Designing a nanobody against a VOC domain-containing protein

The target is a VOC domain-containing protein, or possibly one domain of it, with this sequence: MDIKNIDHIVLSVADVDASVKFYEEVLGMQAFCFTGADGQERKAVKFGATKINFHDLRAPVKPNAKNMTAGSADICLICAQPLEEILEELKSKGVAPIDGIVARSGANGKIRSLYLRDPDGNLLELSNYV

The binder is a nanobody that starts as: QVQLQESGGGLVQPGGSLRLSCAASGRTLSRYSMSWFRQAPGKEREFVAVASWKSGRTFYADSVQGRFTVSRDDAKNTVYLQMNSLKPEDTAVYYCAILDDDPGVPSIYYWGQGTQVTVSS

Co-folded model of the target and the binder:
Amino acid sequence: MDIKNIDHIVLSVADVDASVKFYEEVLGMQAFCFTGADGQERKAVKFGATKINFHDLRAPVKPNAKNMTAGSADICLICAQPLEEILEELKSKGVAPIDGIVARSGANGKIRSLYLRDPDGNLLELSNYV
Amino acid sequence: QVQLQESGGGLVQPGGSLRLSCAASGRTLSRYSMSWFRQAPGKEREFVAVASWKSGRTFYADSVQGRFTVSRDDAKNTVYLQMNSLKPEDTAVYYCAILDDDPGVPSIYYWGQGTQVTVSS
């Protein structure tokens, strides 16, 4: 078996529209809609070669994570811009990072990172490799 | 392969000025954000300034705000750091860096060789 990439992730969320708004307006991801296998319109965000799907905690979609819990995700996103520019952009949007800029270890070596929360309290790490 | 070469460092008195240059070979700098970092003896490398390629904005560390100016000359494939009102605390090796976000690259810094700046009376 040879796993190439993560194709997408799914977040369990309290409010799909609030999540889409955050990821689009704060993080600059591309919101889009698609039709699921059940014919229902679904909302997602796309970035790079990946997407995030959102599952509403009040209307679970099967199959699903065994313990659907808001705010249980911790993900690291590699950013195309310098973190100092991103930090000023977040401030201008009224978004306060939890921590950063600090030194961390990524999958391919040393990184610099800052941290913030999404609407459900998921931990988001924004990083550049050094 | 990108190669970055800094120049313009040296010995200067407090209150003096220096202009650092960073020339690139192997790549055209016009689509990359260009940064200056510095490292004093026994300290970690710290951010100084950045010229963003997408926004065209510049950002500075608090310690150099109002004294240093980063600029770029895309026609000469060069970035500059004008350093005014220099203080002994500015003594460091100064590094030019680009943030490489080309397709398939993990948004990683490429570093120059460094140029020494010494501010002493």
């Amino acid at each position: 078996m040879d796993i190439k990439n993560i194709d997408h992730i799914v977040l369990s969320v309290a409010d799909v529209d609030a999540s889409v708004k955050f990821y689009e307006e704060v993080l600059g991801m591309q919101a889009f809609c698609f039709t699921g296998a059940d014919g229902q319109e679904r909302k997602a965000v796309k970035f790079g070669a990946t997407k995030i799907n959102f599952h509403d905690l009040r209307a679970p979609v099967k199959p699903n994570a065994k313990n659907m819990t808001a705010g249980s995700a911790d993900i690291c996103l590699i950013c195309a811009q310098p973190l100092e520019e991103i930090l000023e952009e977040l401030k201008s949007k009224g978004v306060a990072p939890i921590d950063g800029i600090v030194a961390r270890s990524g999958a391919n070596g040393k990184i610099r990172s800052l941290y913030l929360r999404d609407p459900d309290g998921n931990l988001l790490e924004l990083s550049n490799y050094v | 392969q990108v190669q970055l070469q800094e120049s313009g460092g040296g010995l200067v008195q407090p209150g003096g000025s220096l202009r650092l240059s960073c020339a690139a070979s192997g790549r055209t700098l016009s689509r990359y954000s260009m940064s200056w970092f510095r490292q004093a003896p026994g300290k970690e490398r710290e951010f100084v300034a950045v010229a963003s390629w997408k926004s065209g904005r510049t950002f500075y560390a608090d310690s150099v705000q109002g004294r240093f100016t980063v600029s770029r000359d895309d026609a000469k494939n060069t970035v500059y750091l004008q350093m005014n009102s220099l203080k002994p605390e500015d003594t460091a090796v100064y590094y030019c860096a680009i943030l490489d976000d080309d397709p398939g690259v993990p948004s990683i810094y490429y570093w120059g060789q460094g140029t020494q700046v010494t501010v002493s009376s």

The site on the target spans strand residues I78, R112 and S127 to Y129, loop residues C79 to P82 and V130, and helical E84, E85 and E88. Both chains are numbered sequentially, without an antibody scheme. All structures and changes in binding are computed, and none has been checked by measurement. Each round mutates the current lead, initially the starting design.

Is a variant with L99Y and I108R, both in the binder's CDR3, predicted to bind worse? Yes, worse. In the current lead, L99 rests against the target's Q81, P82 and N128, and I108 against its Y129. The variant has no reliable pose, so its contacts cannot explain the loss.

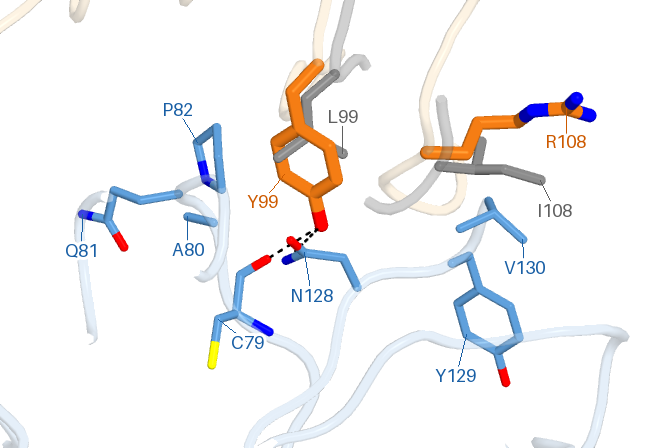
L99Y and I108R near target C79 to P82 and N128 to V130, with old side chains gray, new ones orange and target residues blue. The close-ups each come from a single predicted structure, whose polar contacts are dashed; the text follows the consensus of the predictions, so the two can differ.

Would you agree that S33L in CDR1 with S107A in CDR3 makes a better predicted binder? Disagree; it fares far worse. S33 touches the target's P82, while S107 hydrogen-bonds to the backbones of target C79 and Y129. Leucine adds bulk and alanine removes a hydroxyl, but with no trustworthy pose, either could be responsible.

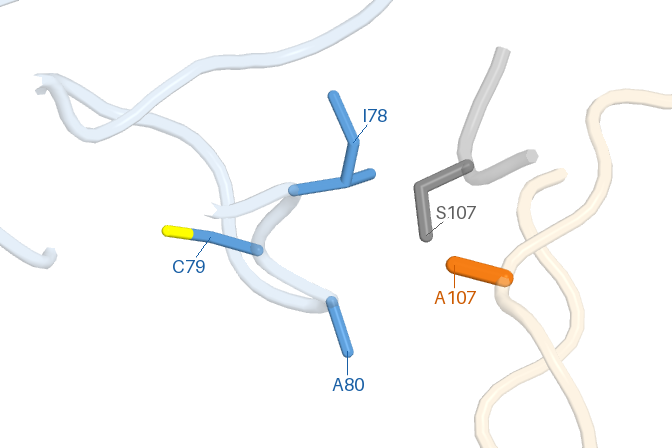
S107A beside target I78, C79 and A80.

Do S33A in CDR1 and K54I and S55D in CDR2 improve, impair or maintain predicted binding? They likely impair it greatly, leaving the pose uncertain. K54 only grazes the target's Q81, but S55 hydrogen-bonds to its E85. An aspartate there may repel the glutamate, although the other mutations could contribute.

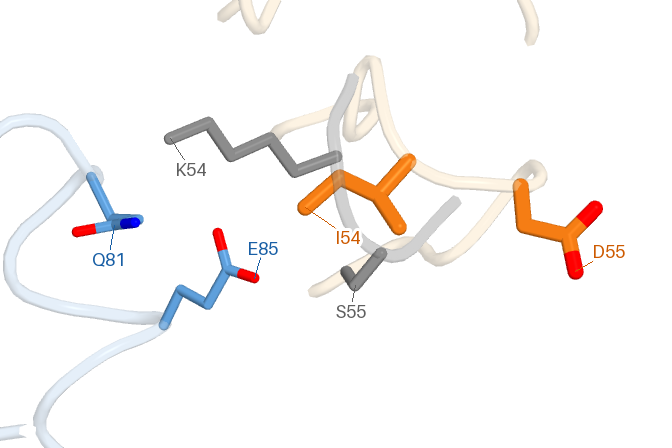
S55D and K54I near target Q81 and E85, overlaid on the earlier design's pose.

Is L99Y alone expected to weaken binding? Yes, severely. No convincing pose emerges, which suggests that the larger, hydroxyl-bearing ring cannot simply replace leucine against target Q81, P82 and N128 with the rest of CDR3 unchanged.

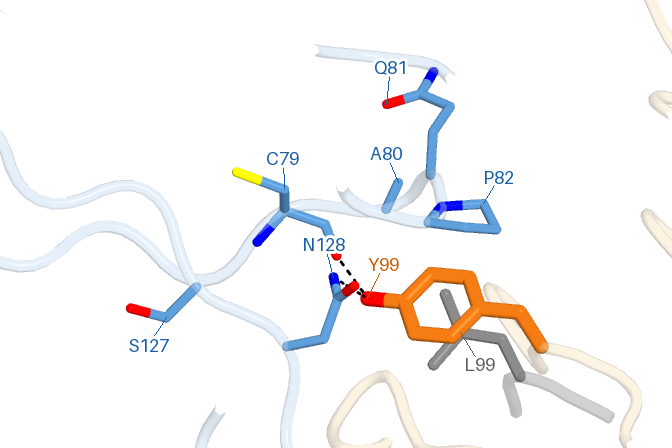
L99Y among target C79 to P82, S127 and N128.

Suppose someone claims that L99Y, S107P and I108R together improve predicted binding. Do you agree? Agree, the variant is predicted to bind better, and it becomes the current lead. Y99 keeps leucine's contacts, adds target A80, and hydrogen-bonds to target N128 and the C79 backbone. P107 gives up serine's bonds to C79 and Y129 and rests on target I78. R108 still lies against target Y129 and now bonds to the V130 backbone.

Elsewhere, binder S33 gains a hydrogen bond to target E85, S52 packs against that glutamate, and Y109 bonds to target R112. Binder V50 loses its packing on P82, and S55 its bond to E85. Only S107P separates this variant from the first round's, so proline makes the difference in this combination. It may shape the loop, or free the C79 backbone for Y99.

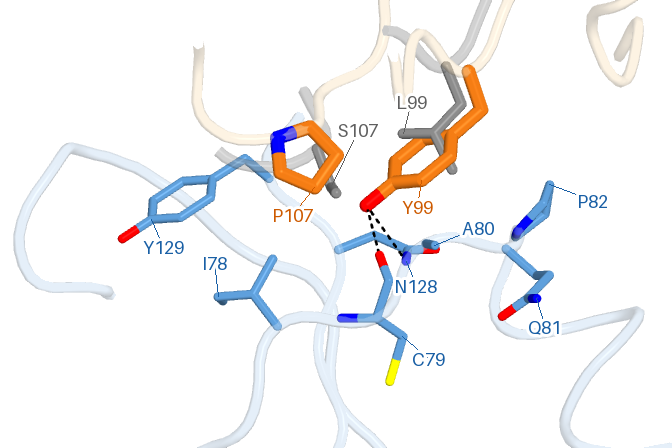
L99Y and S107P near target I78 to P82, N128 and Y129.

What would you estimate D101I and Y109L, both in CDR3, do to binding? They likely impair it badly. D101 touches the target's A80. Y109 hydrogen-bonds to target R112, pairs backbone to backbone with Y129 and leans on V130. Leucine cannot supply that side-chain bond, but the variant has no dependable pose and neither mutation is isolated.

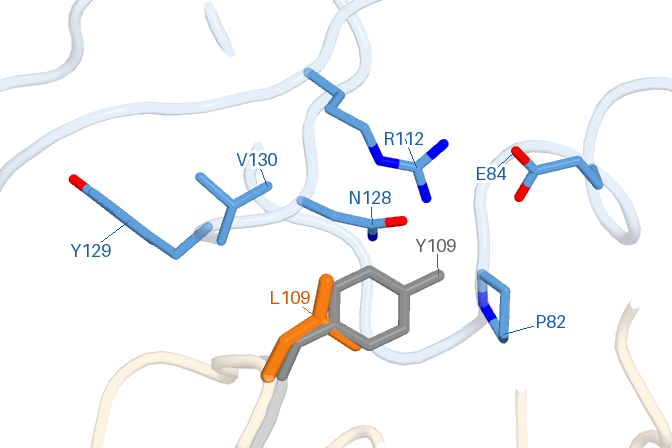
Y109L near target P82, E84, R112 and N128 to V130.

Will F59K in CDR2 with D101F in CDR3 give a weaker predicted binder? Yes, much weaker, with no settled pose. F59 lies across the target's E85 and E88. Lysine would match their charge but sacrifices a broad, flat ring, and phenylalanine may crowd target A80. Both explanations remain guesses.

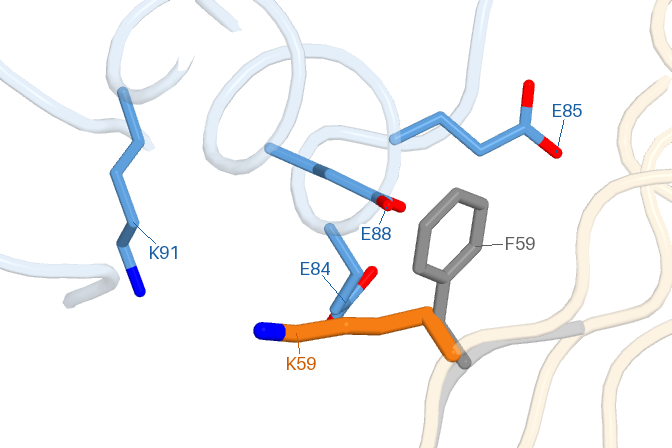
F59K beside target E84, E85, E88 and K91.

Would you accept that S33I in CDR1, with Y99F and Y109D in CDR3, strengthens predicted binding? No; it is far worse, and the pose is unresolved. These mutations remove three hydroxyls from residues that hydrogen-bond to the target: S33 to E85, Y99 to C79 and N128, and Y109 to R112. Their combined loss is a plausible cause.

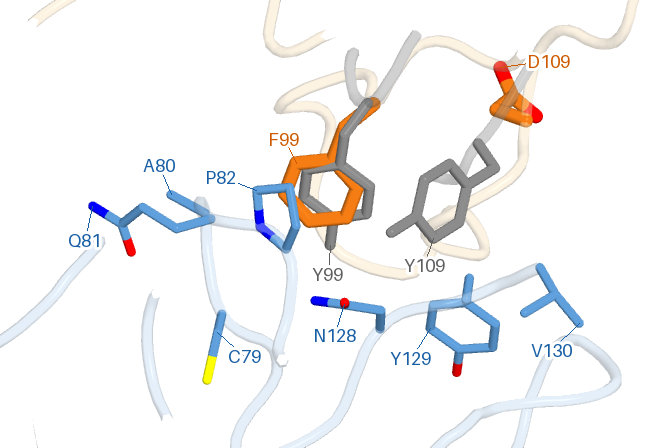
Y99F and Y109D near target C79 to P82 and N128 to V130, overlaid on the earlier design's pose.

Are S52A in CDR2 and Y109F in CDR3 likely to improve, impair or maintain binding? Likely impair, by a wide margin. Each deletes just a hydroxyl, S52's facing target E85 and Y109's facing target R112. Without a credible pose, their shares cannot be separated.

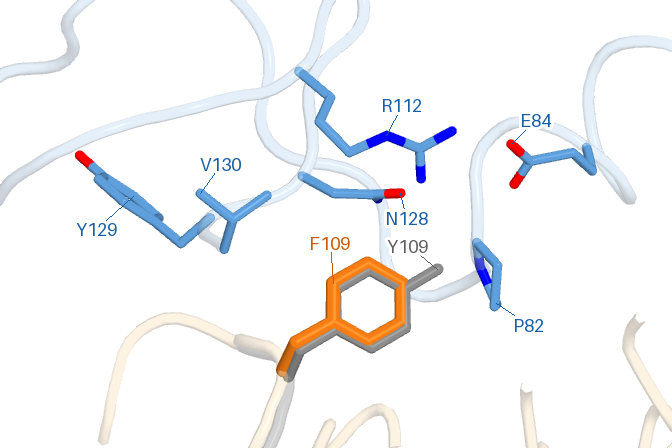
Y109F beside target P82, E84, R112 and N128 to V130.

Is Y109F by itself predicted to bind worse? Yes, far worse, again with no firm pose. Phenylalanine keeps the ring but cannot hydrogen-bond to target R112, so that bond probably matters. This mutation could account for the previous round, leaving the effect of S52A unknown.

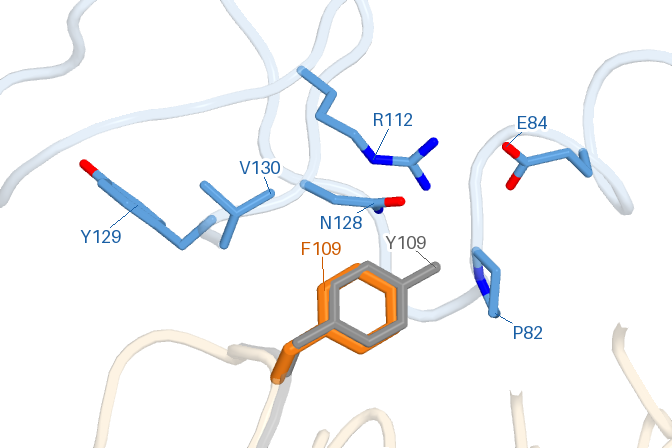
Y109F with target R112 and neighboring P82, E84 and N128 to V130.

Do you agree that S52T and F59L in CDR2, plus Y109R in CDR3, should bind better? Disagree; the prediction is far worse and offers no reliable pose. Threonine adds a branch beside target E85, leucine replaces the ring over E85 and E88, and arginine puts a positive charge near target R112. Any of these might be costly.

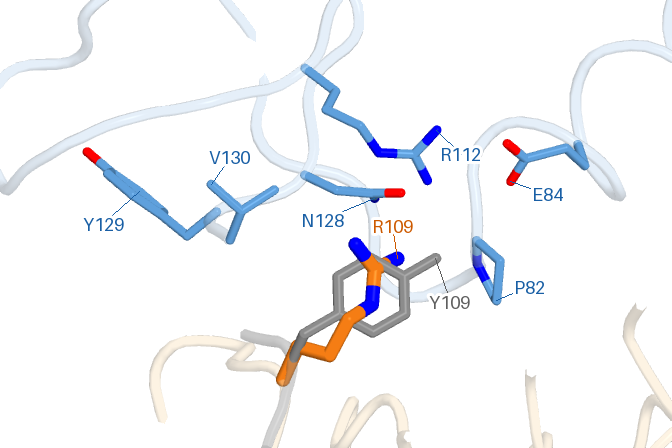
Y109R near target P82, E84, R112 and N128 to V130, overlaid on the earlier design's pose.

How would you expect S52R alone to affect binding? It likely impairs it heavily. S52 both touches and hydrogen-bonds to the target's E85. Arginine could in principle form a salt bridge there, yet no convincing pose appears, suggesting too little room for a long side chain.

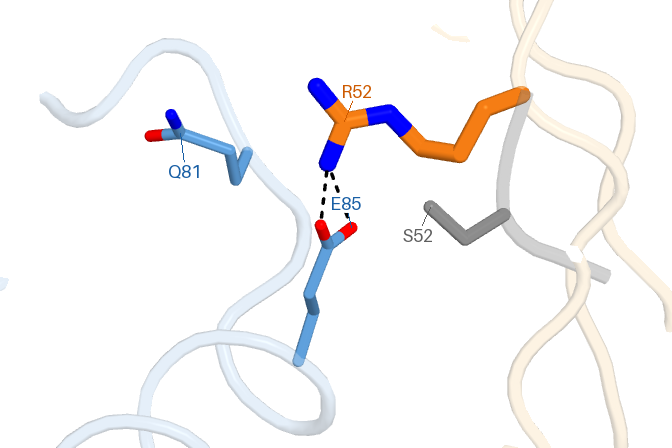
S52R near target Q81 and E85.

Are K54R and R57K, both in CDR2, predicted to weaken binding? No, the variant does better and becomes the current lead. K54 has no consistent target contact, whereas R54 lies against the target's Q81. Position 57 makes no stable contact with either residue. Arginine's broad, flat tip may explain the gain, but neither mutation is tested alone.

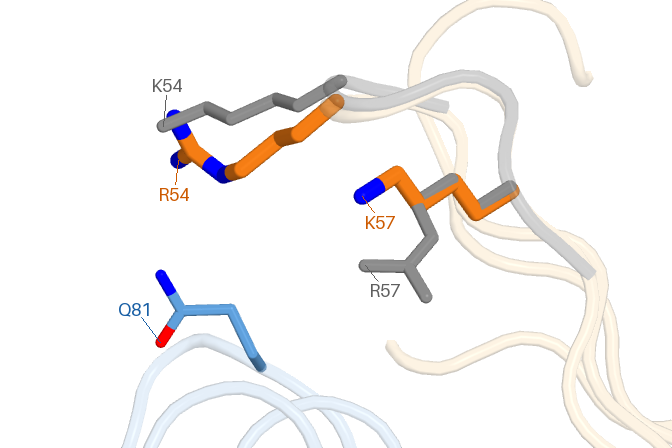
K54R and R57K, with target Q81.

Would you agree that Y109F improves predicted binding in this new lead? Disagree; it is worse, though less drastically than before. F109 keeps the backbone pairing with target Y129 and the contacts with N128 and V130, and it packs against P82 and R112. Binder V50 also comes to touch target E85. The hydrogen bond to R112 is gone, however, and the extra packing apparently cannot replace it.

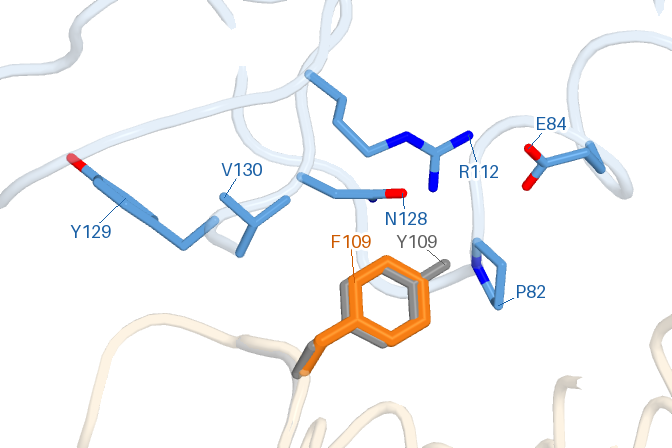
Y109F among target P82, E84, R112 and N128 to V130.

Do V50Y in CDR2 and Y109Q in CDR3 improve, impair or maintain modelled binding? They likely impair it sharply, and no pose can be trusted. V50 only brushes target P82, E84 and E85, but tyrosine may overfill that space. Glutamine can hydrogen-bond, yet it is shorter than Y109 and lacks its ring. Either could be the cause.

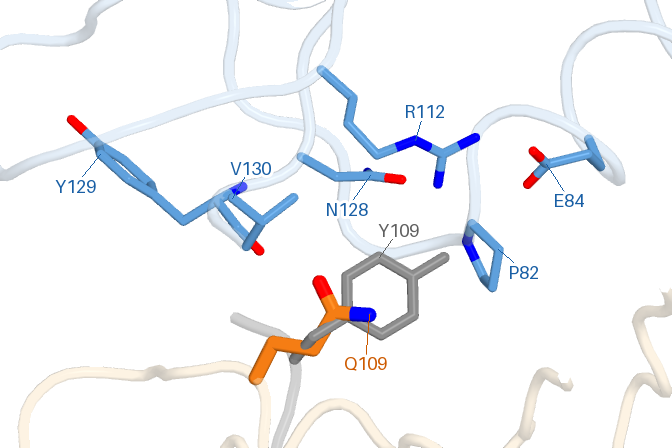
Y109Q near target P82, E84, R112 and N128 to V130, overlaid on the earlier design's pose.

Is L29I in CDR1 expected to bind worse? No, better, and it is carried into the current lead. Neither leucine nor isoleucine makes a lasting contact with the target, so the contacts do not explain the gain. An indirect effect on the shape of CDR1 is possible.

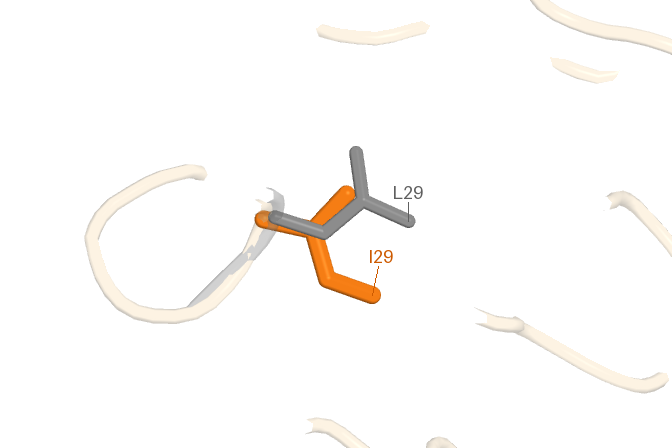
L29I, with no target residue close enough to be drawn.

Do you agree that Y99N and D101E, both in CDR3, make a better predicted binder? Disagree; it is far worse, with an uncertain pose. Y99 lies along target A80, Q81, P82 and N128 while bonding to C79 and N128, and asparagine is probably too short to do all this. The longer glutamate beside target A80 may also contribute.

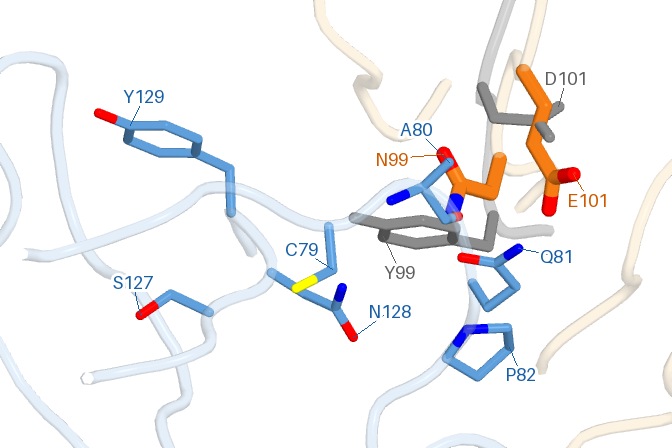
Y99N and D101E near target C79 to P82 and S127 to Y129.

The best design overall carries L29I, K54R, R57K, L99Y, S107P and I108R. It is predicted to bind far better than the start, with a confidently modelled interface. Its sequence is: QVQLQESGGGLVQPGGSLRLSCAASGRTISRYSMSWFRQAPGKEREFVAVASWRSGKTFYADSVQGRFTVSRDDAKNTVYLQMNSLKPEDTAVYYCAIYDDDPGVPPRYYWGQGTQVTVSS

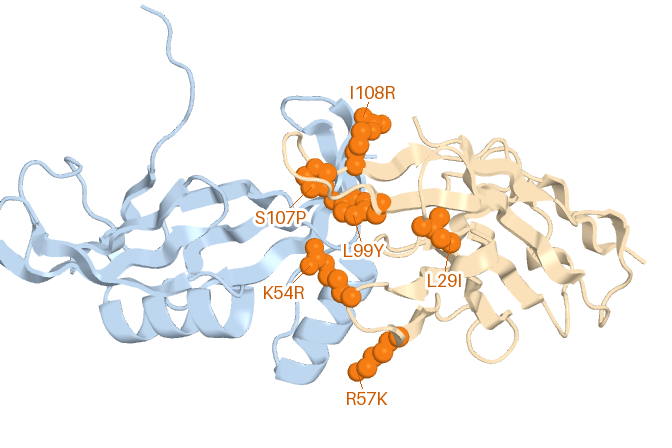
The final complex, with the target pale blue, the binder pale orange and side chains that differ from the start as orange spheres.

For this target, the predictions favor a CDR3 in which Y99 packs along the target's A80 to P82 and bonds to C79 and N128, accompanied by P107 against I78 and R108 against Y129 and V130. They favor tyrosine at binder position 109, pairing with the Y129 backbone and offering a hydroxyl to R112. At the target's helix, the modelled interface uses small polar side chains, S33 and S52, to bond to E85, and aromatic F47 and F59 to cover E84, E85 and E88. Binder F37 on R112, R54 on Q81, D101 on A80 and P106 on Y129 complete it, though none is tested individually.

The predictions argue against introducing Y99 without P107, removing the hydroxyl of Y109, or placing a long arginine at position 52, even though its charge complements E85. Bulk at binder positions 33 and 50, an acid at 55, and replacements of F59 or D101 also deserve caution, although these appear only alongside other mutations.